# Fitting a helical minibinder to ATP synthase subunit epsilon

An exposed stretch of β-strands poses a chemical problem when greasy and polar side chains lie together: a binder must shield the former from water without depriving the latter of hydrogen bonds. Here that surface belongs to ATP synthase F1 subunit epsilon from *Candidatus* Trichorickettsia mobilis, and the binder has 92 residues. All structures and binding effects below are inferred by computation, not observed.

Target: MDKKATILVNIVTPTSLLVSCQASMVIIPGEEGEFGVLPRHMLLISNLSAGIVKITKNGDILRYFVDGGIAQVTETAVNILTEFSVNLAVEQKNIIIEKINNYKAELEKANDQLYMDLICSNIARYEAMLRYIRQ

Starting binder: MKITREEVASIFFTMAITVVTSSDDEDGPEDFRENVRELIRKVREDLEDESGEGGEFLDFLEENIPTDPAEQISFLLKLYKAVIKLVDREER

Structure prediction before any mutation:
């Protein structure tokens, strides 16, 4: 009896299949609040808020930031499609802070409103990431 | 019958996985285009009024299907949001 029930977790971004692993539990940042998924969960489709996908694998908890998207849950899989996701275990606070400071410096040089708006969006995204790492 | 929210999500996830796992496939861009057009056709079958803003936006999307994988994922997110609004309207 060394098999335990698992559910396949996929996180898909525009550039990669960032995550594909078997998990015993997944916590998902749904639009109406966080919810947990265990193997053999009922079918579910949820829009995602910005937040943390928490994947329990072999007793460890993996944490991935997602910036919105959709989640599809089936009896055997959790599939997440998102425009932006990163593994928080490999992100360092000082590097995120450095990215924010570089964007702020770029904003001081910018003189085009569309470019300034893009920079501000990136700053907001990275500042949100930093808050979730502290929590 | 009518396309459901679950069917839409399943189709979009399958296309997204295929885009990122089969980027070397020479037939990938053509397969992606065919899949997008098939989904749009199914959604149009369920629309009561194809002349509205929903139908025009689907025409725009169908005319602007990208061939680059990164653009295809961004396109899929836009398409998903548009289709789900139409599906949710029909399920009121």

Each mutant makes its replacements in the incumbent, the best binder so far, and they carry forward only if it takes over.

## A16L and A70V

The starting binder has no reliably modelled position on the target, so its contacts are unknown. What follows from enlarging its Ala16 (helix 1) and Ala70 (helix 4)?

Prediction: The mutant is a poorer predicted binder. It cannot be placed reliably either, so contacts offer no explanation.

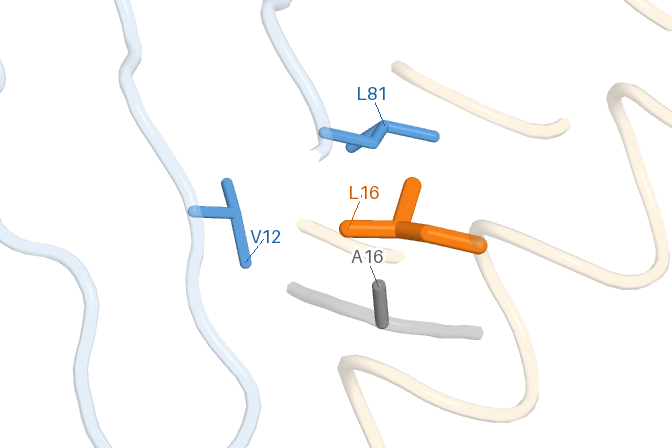
A16L near target Val12 and Leu81, with the old side chain gray, the new one orange and target residues blue. Only one of the repeated predictions is pictured each time, with dashes for its possible hydrogen bonds; the text follows the consensus of the predictions, so the two can differ.

## F13V and I17L

Binder Phe13 and Ile17, on helix 1, likewise have no known partners. How do valine and leucine compare?

Prediction: The pair is expected to enhance affinity, and this mutant becomes the incumbent. A defined complex emerges, with binder Val13 against target Gln72 and Asn79, and binder Leu17 against target Asn10. Removing the ring or shifting a branch point may let the helix settle onto the strands.

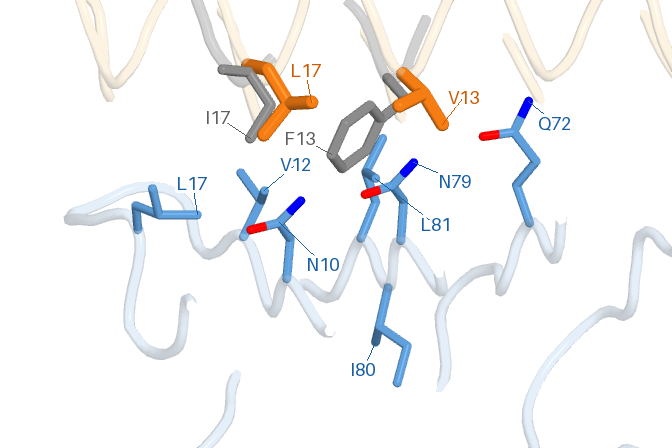
F13V and I17L with target Asn10, Gln72, Asn79 and neighbors.

## A9H and L77T

Binder Ala9 (helix 1) touches target Ile45, while binder Leu77 (helix 4) rests on target Leu81, Thr82 and Glu83. What happens when both become polar?

Prediction: Affinity is expected to fall. The docking becomes uncertain, perhaps because histidine needs more room or threonine covers less nonpolar surface.

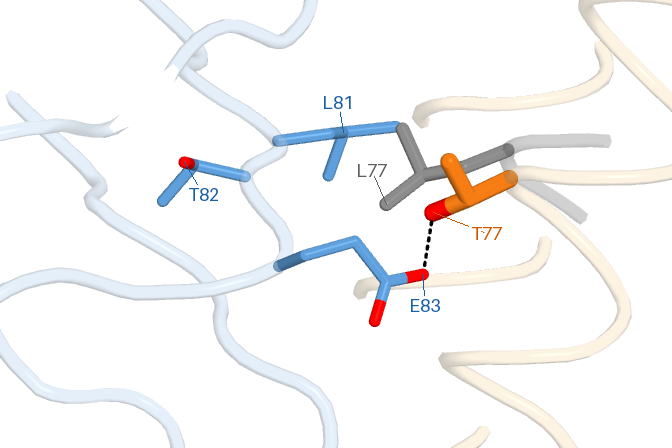
L77T with target Leu81, Thr82 and Glu83.

## L17K and T21V

On binder helix 1, Leu17 meets target Asn10, and Thr21 grazes the target's own Leu17. How do lysine and valine fare?

Prediction: They are predicted to diminish binding, and no dependable complex remains. Partly burying lysine's charge could be costly, though valine's effect is not separated.

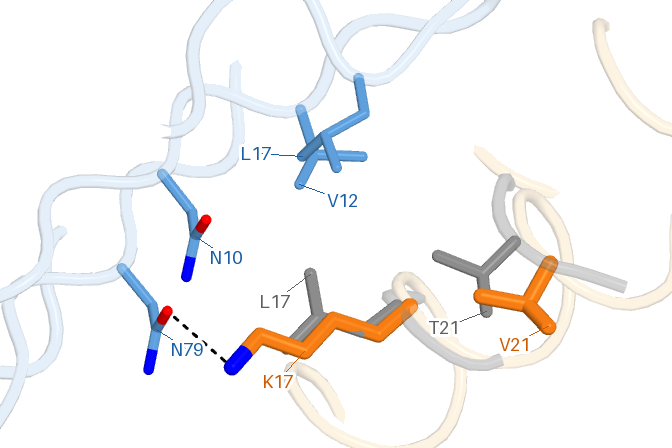
L17K and T21V with target Asn10, Val12, Leu17 and Asn79.

## A9Y and A70I

Binder Ala9 and Ala70 touch target Ile45 and Pro14, respectively. What does extra bulk do at both?

Prediction: It is expected to reduce affinity. The binder's placement is unresolved, suggesting that at least one alanine sits where space is limited.

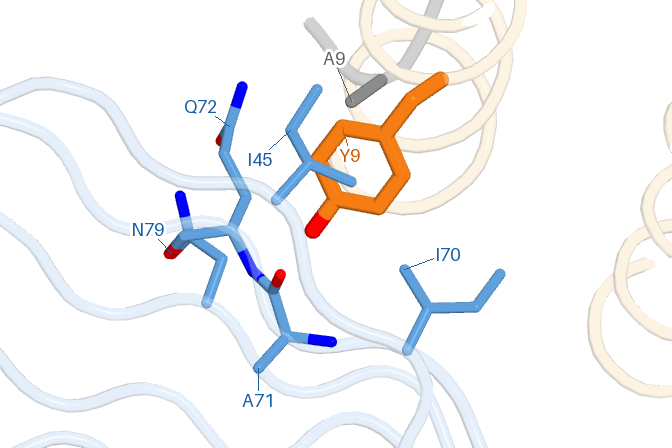
A9Y with target Ile45, Ile70, Gln72 and neighbors.

## A16R and I73P

Binder Ala16 lies against target Leu81, and binder Ile73 (helix 4) spans target Val12, Thr13 and Pro14. What do arginine and proline bring?

Prediction: The result is a poorer predicted binder, with no clear docking. Proline lacks the backbone NH that helices use for hydrogen bonding, and arginine puts charge beside a leucine; either could be responsible.

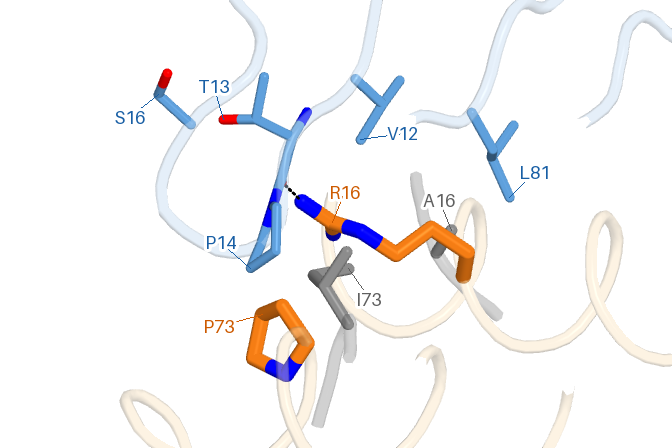
A16R and I73P with target Val12, Pro14, Leu81 and neighbors.

## L17F and I73A

Binder Leu17 contacts target Asn10, and binder Ile73 covers target Val12 through Pro14. What if the first grows and the second shrinks?

Prediction: Binding is predicted to diminish. New contacts cannot be assigned, but the ring may crowd the strand, or alanine may leave a gap.

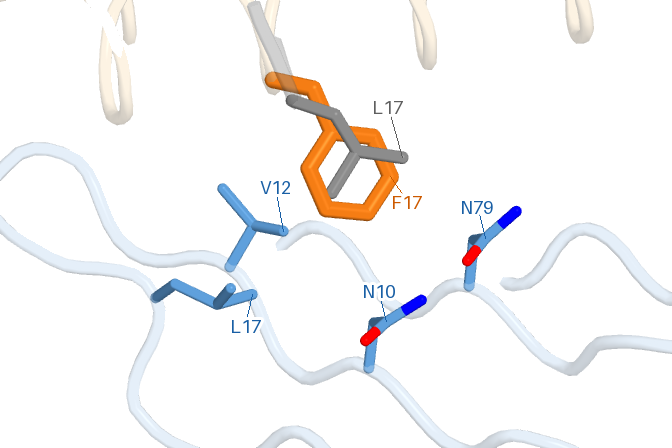
L17F with target Asn10, Val12, Leu17 and Asn79.

## F12M and L77R

Binder Phe12 (helix 1) brushes target Leu81, and binder Leu77 lies across target Leu81 through Glu83. How do methionine and arginine perform?

Prediction: They are expected to reduce affinity, and the binding geometry is uncertain. Arginine could in principle pair with target Glu83, but losing leucine's nonpolar contact may matter more.

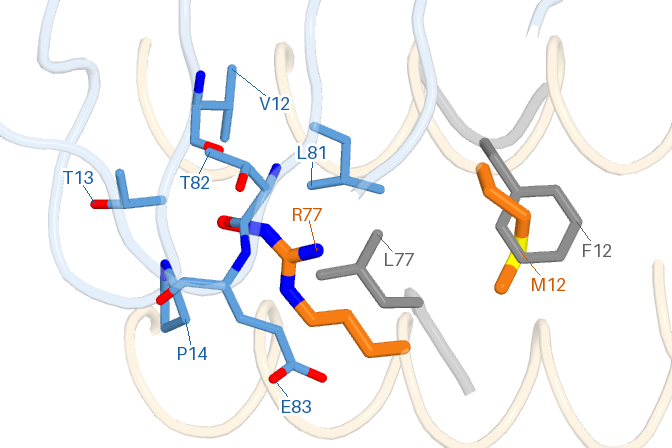
F12M and L77R with target Leu81, Thr82, Glu83 and neighbors.

## M1H and F12A

Binder Met1, in the terminal loop, has no lasting target contact, and binder Phe12 only skims target Leu81. What comes of histidine and alanine here?

Prediction: This mutant is a far better predicted binder and becomes the incumbent. Its His1 has no steady partner, and its Ala12 still skims target Leu81. Elsewhere, binder Tyr80 gains a hydrogen bond to target Asn47, while binder Val20 loses contact with target Ser16. Removing the ring may let the helices reseat, although that replacement is not tested alone.

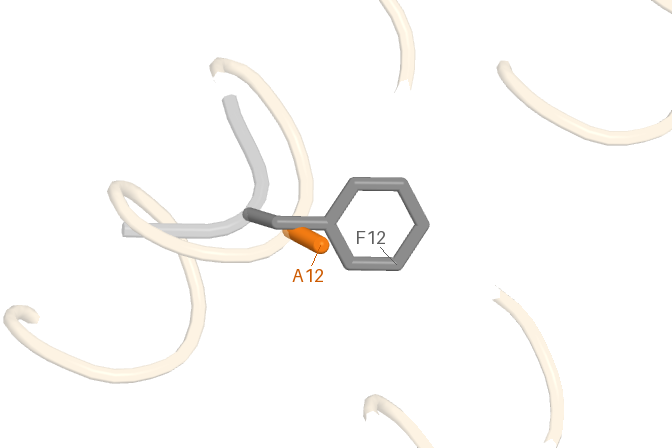
F12A, with no target residue close enough to draw.

## A16G and R33A

Binder Ala16 touches target Leu81, while binder Arg33 (helix 2) has no regular target partner. Does trimming both matter?

Prediction: Expected affinity is about the same, so the incumbent stays. Binder Gly16 lightly brushes target Val12 and Leu81, and binder Ala33 remains uninvolved. Binder Ile73 now reaches target Leu81, possibly offsetting the lost methyl group.

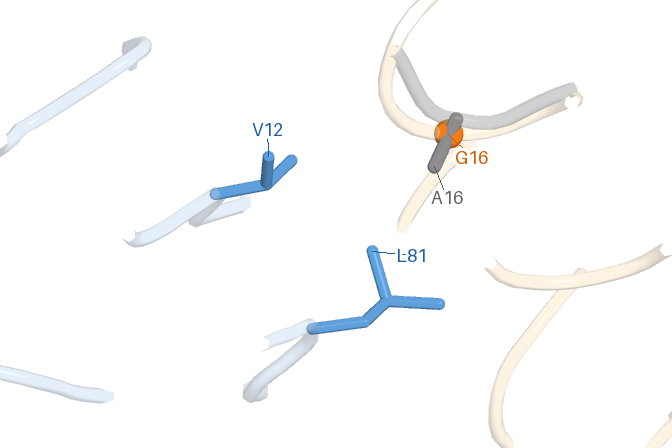
A16G with target Val12 and Leu81.

## E6Y and L76K

Binder Glu6 (helix 1) leans on target Ile45, and binder Leu76 (helix 4) just reaches target Leu81. What do tyrosine and lysine change?

Prediction: They are predicted to diminish binding sharply, leaving no trustworthy arrangement. Tyrosine may be too bulky, or lysine may disturb the binder's own hydrophobic packing.

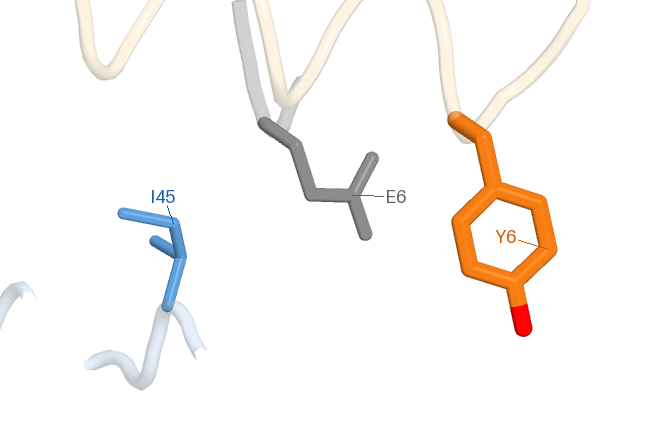
E6Y, overlaid on the earlier design's pose, beside target Ile45.

## A16T and V20L

On binder helix 1, Ala16 meets target Leu81, and Val20 meets target Val12 and Leu17. What is the effect of modestly enlarging each?

Prediction: A large loss of affinity is expected. The mutant has no settled position, perhaps because even small additions hold the helix off the strands. Threonine also favors helices less than alanine does.

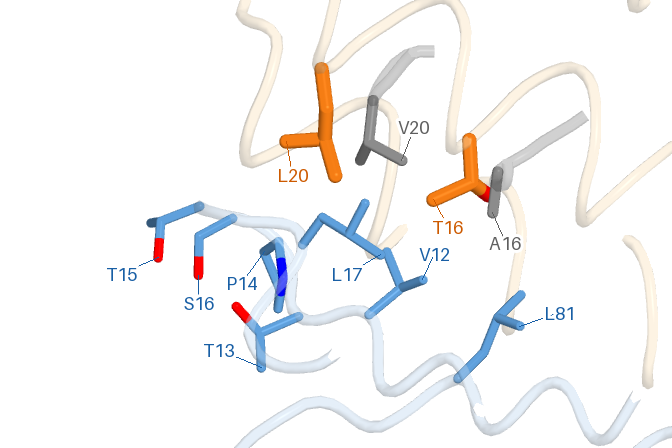
A16T and V20L with target Val12, Leu17, Leu81 and neighbors.

## V20F and A70F

Binder Val20 sits against target Val12 and Leu17, and binder Ala70 against target Pro14. How do two aromatic rings fare beside these nonpolar partners?

Prediction: The mutant is a far poorer predicted binder. Its docking is undefined, which suggests that matching hydrophobic character cannot make up for excess size.

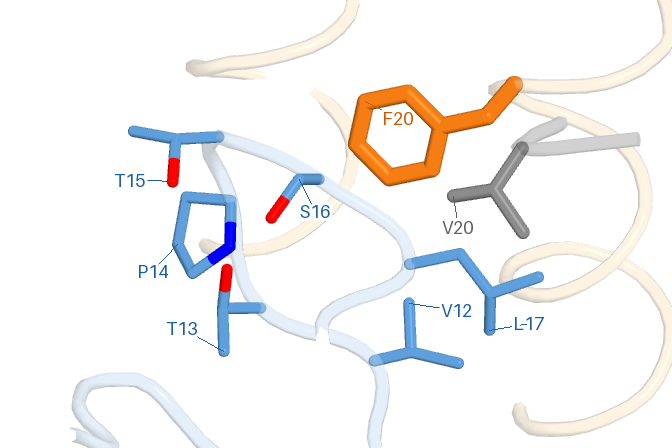
V20F with target Val12 through Leu17.

## V13L and Y80E

Binder Val13 touches target Gln72 and Asn79. Binder Tyr80 (helix 4) hydrogen-bonds to target Asn47 and rests on target Ile70. What happens with leucine and glutamate?

Prediction: The pair is expected to reduce affinity greatly. Binder Leu13 keeps valine's partners and adds target Ile70 and Leu81. Binder Glu80 still meets target Ile70 but loses the hydrogen bond. That loss, charge beside isoleucine, or crowding by leucine may outweigh the added contacts.

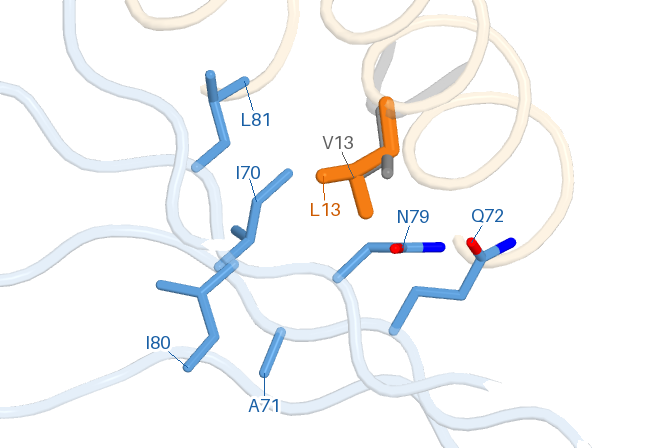
V13L with target Ile70, Gln72, Asn79, Leu81 and neighbors.

## R5K and A12F

Binder Arg5 (helix 1) makes no persistent target contact, and binder Ala12 grazes target Leu81. What follows from lysine and the return of phenylalanine?

Prediction: Predicted binding drops steeply. Neither new residue holds a target contact, so direct contacts do little to explain it. Together with the earlier F12A mutant, this points to an indirect cost of bulk at binder position 12.

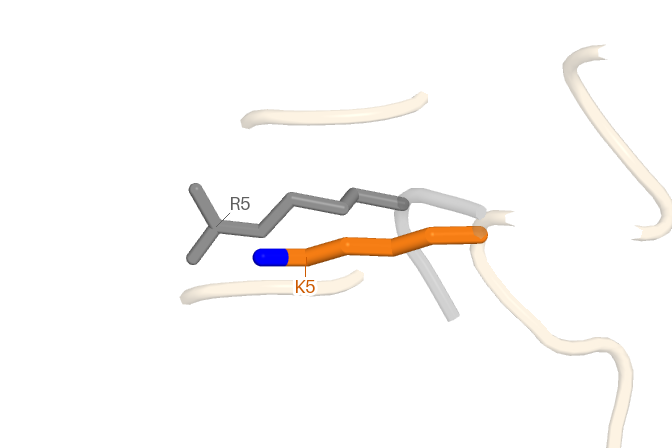
R5K, with no target residue within drawing range.

## N35G and E91N

Binder Asn35 (helix 2) and Glu91 (helix 4) both lack steady target partners. Do glycine and asparagine make a difference?

Prediction: Predicted binding is essentially unchanged, and the incumbent stays. Both positions remain outside the interface, which probably explains the tolerance.

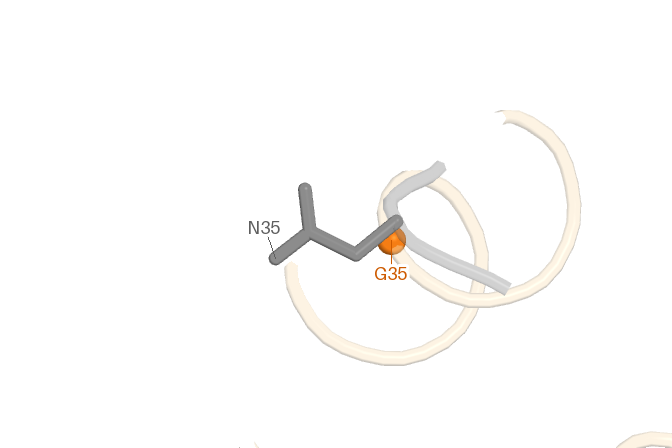
N35G, with no target residue near enough to show.

## A9L and I73L

Binder Ala9 contacts target Ile45, and binder Ile73 contacts target Val12 through Pro14. How does leucine serve at both positions?

Prediction: It makes a much poorer predicted binder that cannot be placed with confidence. Leucine may overfill alanine's space, or its branching may fit the target less well than isoleucine's.

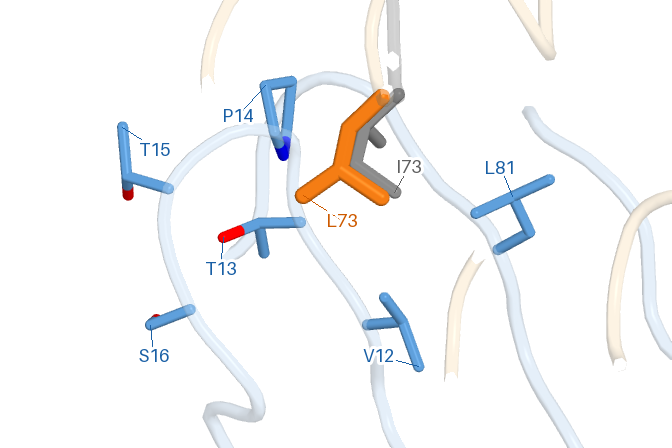
I73L with target Val12, Thr13, Pro14 and neighbors.

## A16E and A70F

Binder Ala16 faces target Leu81, and binder Ala70 faces target Pro14. What do a carboxylate and a ring do here?

Prediction: They are expected to reduce affinity substantially, and no reliable complex is found. Stripping water from glutamate beside a leucine is a plausible cost, as is crowding the target's proline.

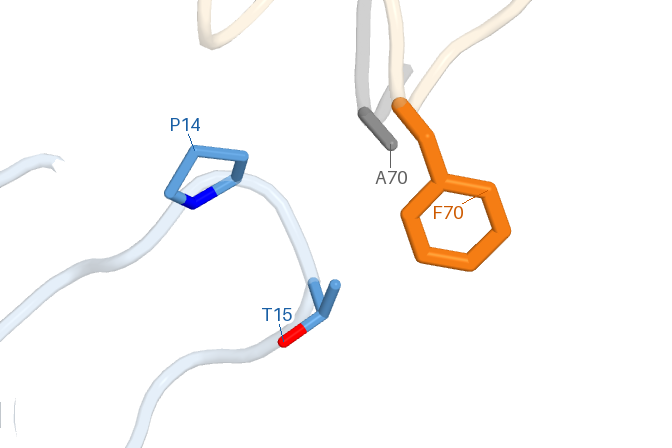
A70F with target Pro14 and Thr15.

## E6D and S74R

Binder Glu6 touches target Ile45, and binder Ser74 (helix 4) hydrogen-bonds to target Glu83. What results from a shorter acid and a long, basic side chain?

Prediction: The pair is predicted to boost binding, and the mutant becomes the incumbent. Binder Asp6 keeps the contact with target Ile45. Binder Arg74 lies against target Pro14, with the hydrogen bond gone and no salt bridge to target Glu83 appearing. Arginine's methylene groups may usefully cover the proline, but either replacement could supply the gain.

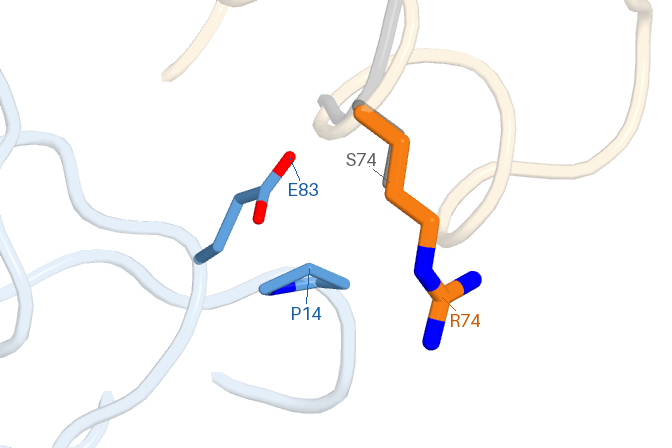
S74R with target Pro14 and Glu83.

## What this target wants

The best design overall carries M1H, E6D, F12A, F13V, I17L and S74R. It is a far better predicted binder than the start, with a confidently modelled interface.

Final binder: HKITRDEVASIAVTMALTVVTSSDDEDGPEDFRENVRELIRKVREDLEDESGEGGEFLDFLEENIPTDPAEQIRFLLKLYKAVIKLVDREER

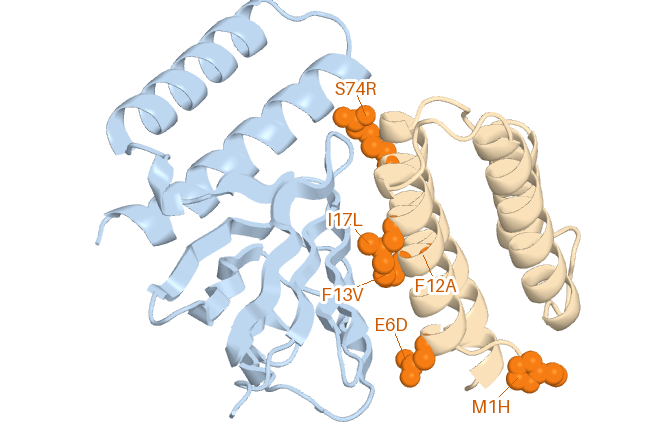
The final complex, with the target pale blue, the binder pale orange and side chains that differ from the start as orange spheres.

The predictions favor a compact, mostly nonpolar face on binder helix 1. Its Asp6 and Ala9 meet target Ile45, and its Ala16 meets target Leu81. Medium aliphatic side chains complete the face: binder Val13 against target Ile70, Gln72 and Asn79; binder Leu17 against target Asn10, Val12 and Asn79; and binder Val20 against target Val12 and Leu17.

On binder helix 4, they favor small Ala70, branched Ile73 and long Arg74 around target Pro14, with binder Leu77 across target Leu81 through Glu83. The target's amides find hydrogen-bond partners in hydroxyl-bearing residues: binder Ser10 for target Gln72, and binder Tyr80 for target Asn47.

The predictions discourage bulk at binder positions 9, 12, 16, 20 and 70, charge at 16, 17, 76, 77 and 80, and reshaping Ile73. Because every mutant pairs two replacements, each of these single-position preferences remains an inference.